# Reading a nanobody interface with an NTF2 family protein

The target is a nuclear transport factor 2 (NTF2) family protein from Verrucomicrobiota, possibly a single domain of it. Its site spans a helix, strands and loops, mixing charged and hydrophobic side chains.

Target sequence: MDTNNTISLPAVVASFLGAANRFDAVAAAACFTSDATFRDNGREFIGTAAIERLMTESNEVRPHITVTSAKVDGTTAGIVGTVVGNFPESPVELDFEFQLQDGKISQLTVS

Starting nanobody: QVQLQESGGGLVQPGGSLRLSCAASGTLLFLRDVGWYRQAPGKERELVASIDPFSDTDYAESVEGRFTISRDNVKNTLYLQMNSLKPEDTAMYYCRDDTRGSWGQGTQVTVSS

Here is the predicted structure of the unmutated complex.
């Protein structure tokens, strides 16, 4: 029986977080399906090219995501992450909701 | 909750310059469609300039070539550099997170001799 201290993530989610924390926008975008969506407060970015461009812009502030909790249910994964970076309100707590398809991310919603 | 605080308004003579700032909290501006709006007395609030997460900008025809929108992601701050100011630019200027519909409280710009 797993304890609450163990956070188990789908492999592709862990890969995405690792790439994001290395500021590797190409590797992070490669974790998504070709038609994937990234949604942030009603703004939607479609496809890996758009996601890579967004990640590249975001890397200016050198964000580092630490997972504090996770809930995985079939093809969905919800995590709470503390994001530290070069911005005035650092650290900030964000919710990441992943939808998975064929071992890749088909949708990510950050809120 | 999103909080937007404008500053940098004031009284200036025609032909002068001002730089407006909008400090944000509760949102990361580089993930948002954000912009500057203005409202003169008796007129509708109008878009002045906007910038999206890809740093693509758009300007009202009346200010193009005179105003420049920019964003400092490290400071989480939006700017409007206003040059060659005209009396017609007199208005209350507002910062807005267009994605969330959140407004700042505004800063007054007055252009008069």
């Amino acid at each position: 029986m797993d304890t609450n201290n163990t956070i188990s993530l789908p492999a592709v989610v862990a890969s995405f977080l690792g790439a994001a924390n290395r500021f590797d926008a190409v590797a992070a975008a490669a974790c998504f399906t070709s038609d994937a969506t990234f949604r942030d407060n009603g703004r939607e970015f479609i496809g890996t090219a758009a996601i890579e461009r967004l990640m590249t812009e975001s890397n200016e502030v050198r964000p580092h995501i630490t997972v504090t909790s996770a809930k995985v249910d079939g093809t969905t994964a919800g995590i709470v992450g503390t994001v530290v970076g070069n911005f005035p309100e650092s650290p900030v707590e964000l919710d990441f909701e992943f939808q998975l398809q064929d071992g890749k991310i088909s949708q990510l919603t950050v809120s | 909750q999103v909080q937007l605080q404008e500053s940098g308004g004031g009284l200036v003579q025609p032909g002068g310059s001002l730089r407006l700032s909008c400090a944000a909290s509760g949102t990361l501006l580089f993930l948002r469609d954000v912009g500057w709006y203005r409202q003169a007395p008796g007129k509708e609030r109008e878009l002045v300039a906007s910038i999206d997460p890809f740093s693509d900008t758009d300007y009202a025809e009346s200010v193009e070539g005179r105003f420049t929108i920019s964003r400092d992601n490290v400071k989480n701050t939006l700017y409007l550099q206003m040059n060659s100011l005209k009396p017609e630019d007199t208005a209350m200027y507002y910062c807005r997170d267009d994605t969330r519909g959140s407004w700042g409280q505004g800063t007054q710009v007055t252009v008069s001799s």

Numbering runs sequentially along each chain, without an antibody scheme. None of these nanobodies has been made or assayed, so all structures and binding effects are predictions. Each variant is built on and compared with the reference, the best design so far.

## 1. Phe54Trp

What happens if the binder's CDR2 residue Phe54 becomes the larger tryptophan?

Prediction: The variant is a poorer predicted binder. Phe54 rests against target Phe45, Ala50, Arg53 and Leu54, with a backbone hydrogen bond to Arg53. Tryptophan yields no reliable pose, so crowding is only a possible explanation.

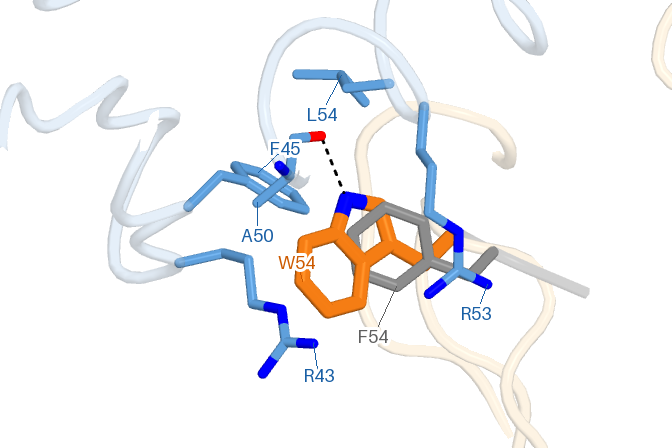
Phe54Trp near target Phe45, Arg53 and Leu54, with the old side chain gray, the new one orange and target residues blue. These views use one predicted model apiece and draw its polar contacts as dashes; only those that persist from model to model count as bonds in the text.

## 2. Phe54Ser

How does a small, polar serine fare there?

Prediction: It scores below the reference. Again the binding geometry is uncertain, but serine presumably offers too little nonpolar surface for this patch.

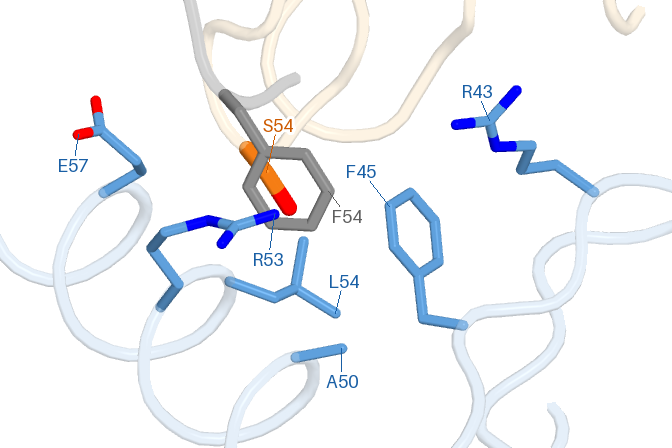
Phe54Ser near target Phe45, Arg53 and Leu54.

## 3. Ser55Gly

What follows from removing the neighboring CDR2 side chain?

Prediction: The variant scores about level. Ser55's hydrogen bond to target Glu57 disappears, and glycine makes no lasting contact. Binder Pro53 gains contact with target Arg43, while binder Asp52 loses its salt bridge there and Phe54 leaves target Leu54. The serine appears dispensable.

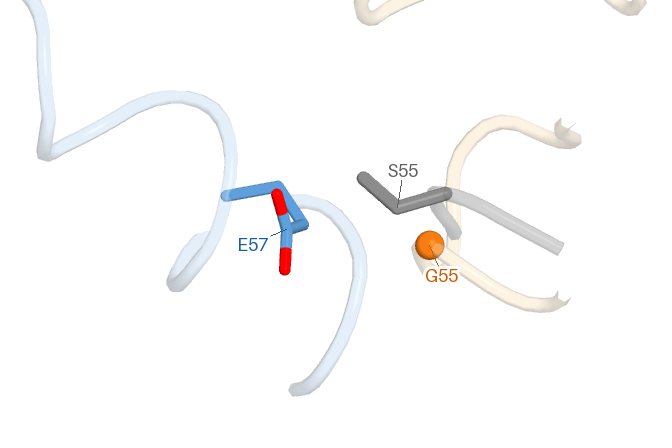
Ser55Gly near target Glu57.

## 4. Phe54Tyr

What does adding a hydroxyl to the binder's Phe54 do?

Prediction: Expected affinity is essentially unchanged. Tyrosine keeps the same packing and the backbone bond to target Arg53, suggesting that the shared ring is what counts. The starting design remains the reference.

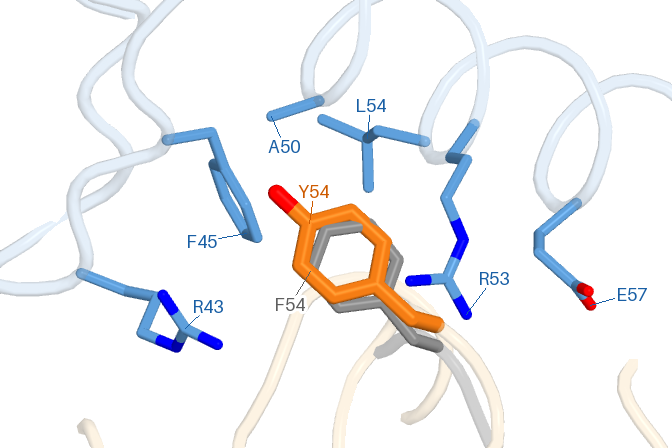
Phe54Tyr near target Phe45, Ala50, Arg53 and Leu54.

## 5. Ser55His

How does histidine compare with serine at binder position 55?

Prediction: It is favored by the calculation and joins the reference. Histidine only grazes target Glu57, where serine made a hydrogen bond. Binder Phe30 moves from target Val61 to Glu57, and Pro53 meets target Arg43. Binder Asp52 and Asp56 lose salt bridges to target Arg43 and Arg53, respectively. These contacts do not clearly explain the gain.

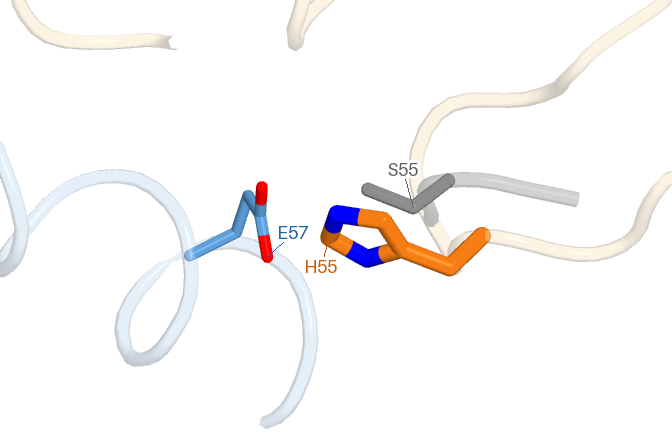
Ser55His near target Glu57.

## 6. Thr99Asn

What comes of exchanging threonine for asparagine in CDR3?

Prediction: The mutation is expected to enhance affinity and is carried forward. Threonine merely brushes target Asn41, Gly42 and Arg43. Asparagine settles against Arg43, as does binder Asp33, so its longer polar side chain may improve the fit around that arginine.

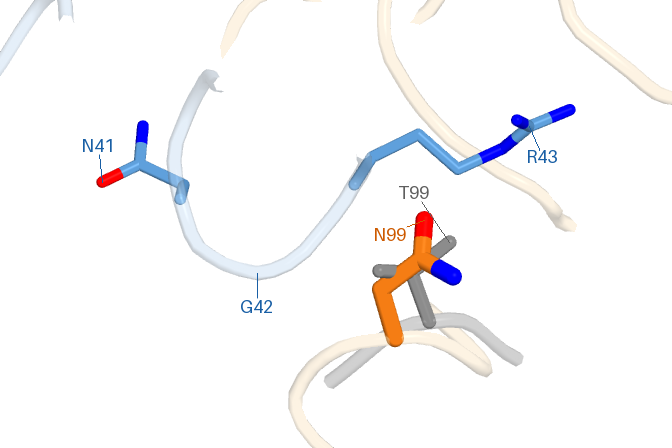
Thr99Asn near target Asn41, Gly42 and Arg43.

## 7. Gly26Arg

What if CDR1's Gly26 becomes a positively charged arginine?

Prediction: The variant is expected to be a weaker binder. Glycine's backbone hydrogen bond to target Glu89 gives way to marginal contact, with no salt bridge despite the opposite charges. Binder Phe54 regains its backbone bond to target Arg53, apparently without compensating.

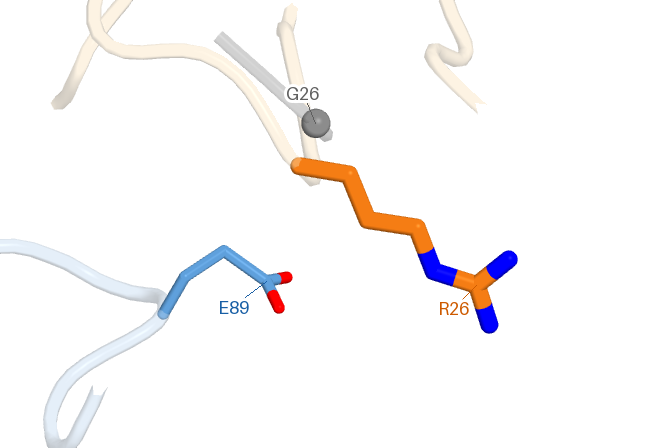
Gly26Arg near target Glu89.

## 8. Leu31Phe

How does an aromatic ring fare at CDR1 position 31?

Prediction: It is disfavored by the calculation. Phenylalanine keeps leucine's contacts with target Asp40 and Leu54 and adds Phe38, while binder Val74 replaces Asn73 in packing against target Glu60. More hydrophobic bulk may be a poor match beside Asp40's carboxylate.

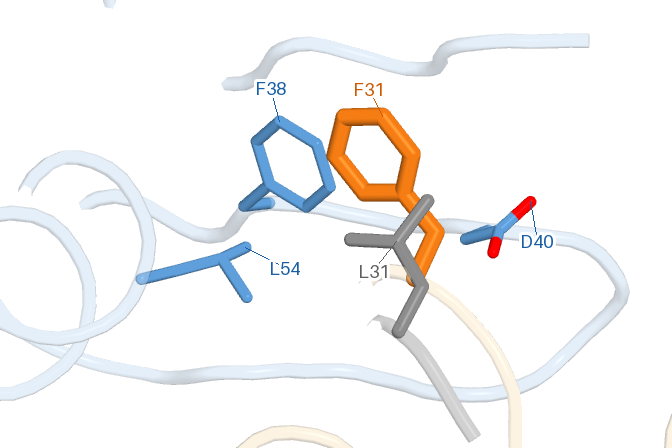
Leu31Phe near target Phe38, Asp40 and Leu54.

## 9. Leu31Thr

And what about threonine in that position?

Prediction: The variant is a far better predicted binder and becomes the reference. Threonine stays against target Asp40 and hydrogen bonds to it, while binder Phe30 takes over the contact with target Leu54. A small hydroxyl side chain plausibly satisfies the carboxylate as neither leucine nor phenylalanine can.

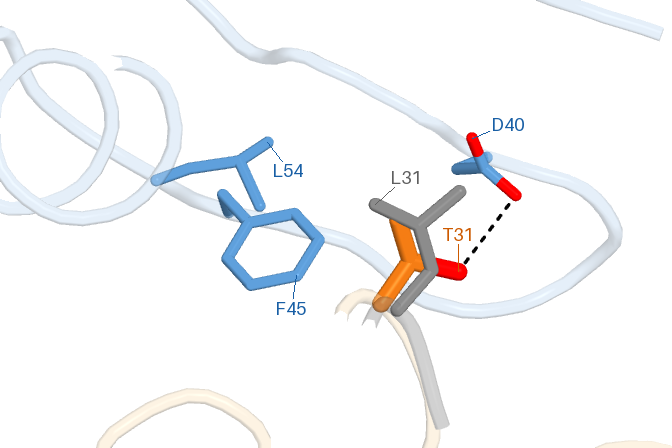
Leu31Thr near target Asp40, Phe45 and Leu54.

## 10. Arg32Lys

What happens when lysine supplies the positive charge at CDR1 position 32?

Prediction: The mutation is expected to reduce affinity. Lysine retains the salt bridge to target Asp40, but loses arginine's hydrogen bonds to the Asp40 and Asn41 backbone and its packing against Asn41. Binder Asn99 gains contact with target Gly42. Arginine's broad guanidinium group seems to matter beyond its charge.

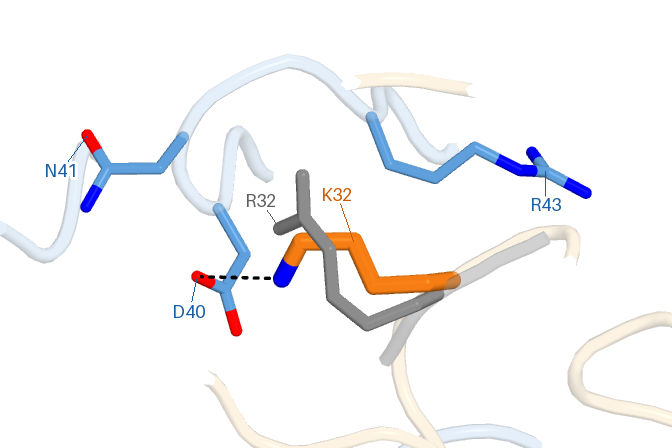
Arg32Lys near target Asp40, Asn41 and Arg43.

## 11. Phe30Tyr

What does a hydroxyl on CDR1's Phe30 change?

Prediction: The variant scores about the same, and the reference stands. Both rings lie along the target helix at Leu54, Glu57 and Ser58. Tyrosine adds a hydrogen bond to Ser58, perhaps offset by the cost of shedding water.

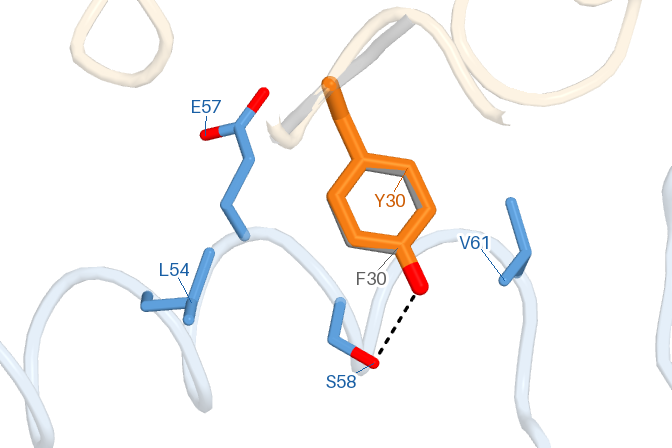
Phe30Tyr near target Leu54, Glu57, Ser58 and Val61.

## 12. Thr27Val

What if CDR1's Thr27 trades its hydroxyl for a methyl?

Prediction: The calculation shows no real preference, so threonine stays. It only skims target Glu89, and valine skims Glu89 and Asn41. The position appears peripheral.

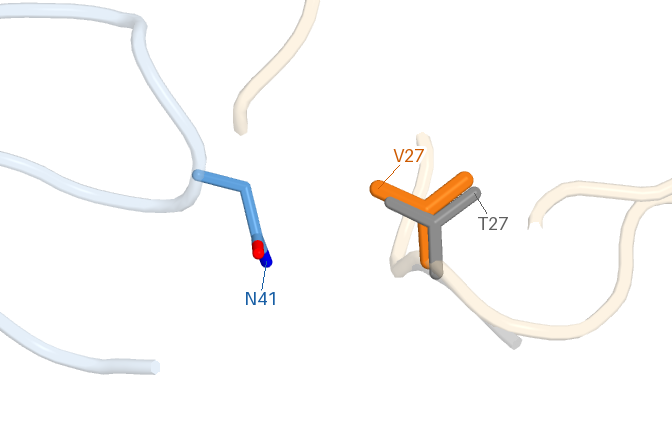
Thr27Val near target Asn41.

## 13. Phe54Leu

How does aliphatic leucine perform at binder position 54?

Prediction: It scores below the reference. Leucine keeps contact with target Phe45, Arg53 and Leu54, adding Ala50 and a backbone bond to Arg53. However, binder Thr31 leaves target Asp40 and, along with Arg32, gains a hydrogen bond to Asn41, while Phe30 slides from target Leu54 to Val61. The ring may help hold CDR1 in position.

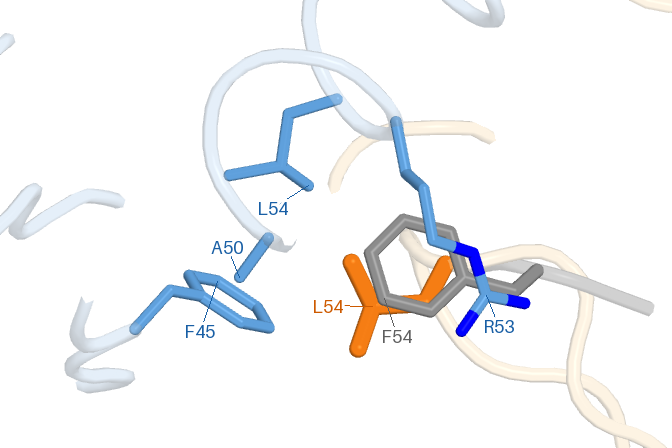
Phe54Leu near target Phe45, Ala50, Arg53 and Leu54.

## 14. Asp52Pro

What does proline do at CDR2 position 52?

Prediction: The variant is expected to be a much weaker binder. Asp52 by now has only slight contact with target Arg43, and proline has no persistent partner. That small difference cannot explain the drop; a rigid proline next to binder Pro53 may strain the loop.

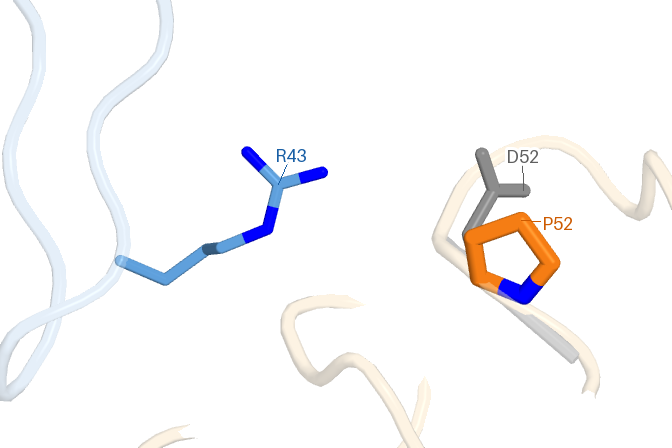
Asp52Pro near target Arg43.

## 15. Asp33Leu

What follows when CDR1's Asp33 becomes leucine?

Prediction: The mutation is strongly disfavored by the calculation. Leucine still touches target Arg43 and gains a backbone bond to Asp40, but the salt bridge to Arg43 is gone and the pose shifts. Binder Gly26 loses target Glu89, Phe30 trades target Leu54 and Glu57 for Val61, and Leu28 reaches target Val92 and Leu94. The charge pair probably anchors the nanobody's orientation.

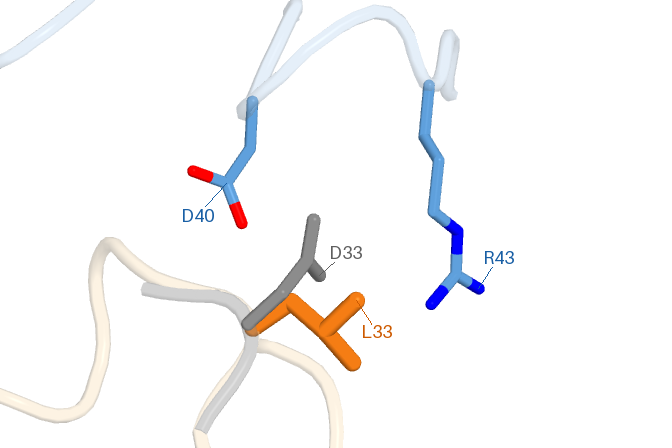
Asp33Leu near target Asp40 and Arg43, with the old binder laid onto the new pose.

## 16. Gly26Pro

How does proline compare with glycine at binder position 26?

Prediction: The variant is a poorer predicted binder. The backbone bond to target Glu89 dwindles to a glancing contact. Binder Thr31 gains target Phe45, while Val74 loses target Asn86. Since arginine also loses the bond, glycine's backbone freedom may be what permits it.

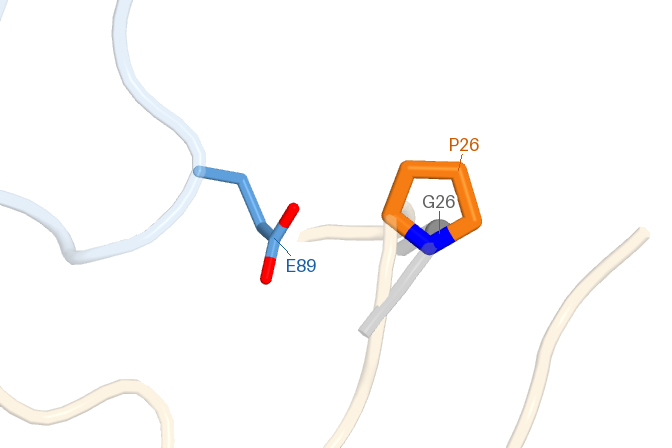
Gly26Pro near target Glu89.

## What this target wants

The best design is Leu31Thr/Ser55His/Thr99Asn, a far better predicted binder than the start, with a confidently modelled interface.

Final nanobody: QVQLQESGGGLVQPGGSLRLSCAASGTLLFTRDVGWYRQAPGKERELVASIDPFHDTDYAESVEGRFTISRDNVKNTLYLQMNSLKPEDTAMYYCRDDNRGSWGQGTQVTVSS

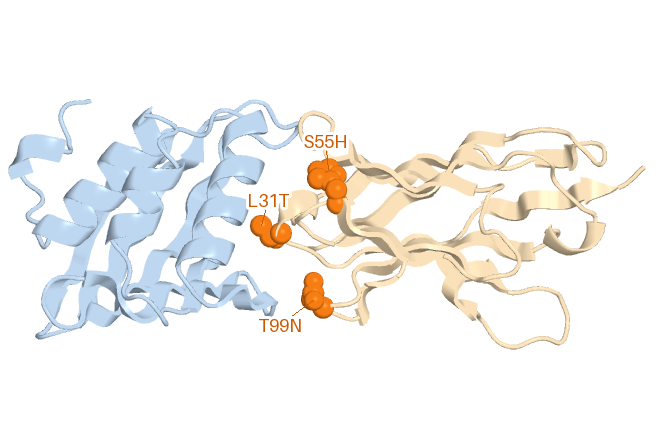
The final complex, with the target pale blue, the binder pale orange and side chains that differ from the start as orange spheres.

The predictions favor a polar CDR1 core: a small hydrogen-bonding Thr31 and the guanidinium of Arg32 for target Asp40 and Asn41, and acidic Asp33 for target Arg43, which CDR3's Asn99 also meets. Binder Gly26 secures target Glu89 through its backbone.

Around this core, they favor phenylalanine or tyrosine at binder position 30, along the helix, and at 54, against target Phe45, Arg53 and Leu54. Binder His55 is preferred beside target Glu57, and in the final model it hydrogen bonds to that residue, as framework Asn73 does, while framework Arg71 forms a salt bridge.

The calculations disfavor hydrophobic residues at binder positions 31 and 33, lysine at 32, proline at 26 or 52, arginine at 26, and tryptophan, serine or leucine at 54. An added contact does not by itself raise predicted affinity, especially when existing polar pairings are lost.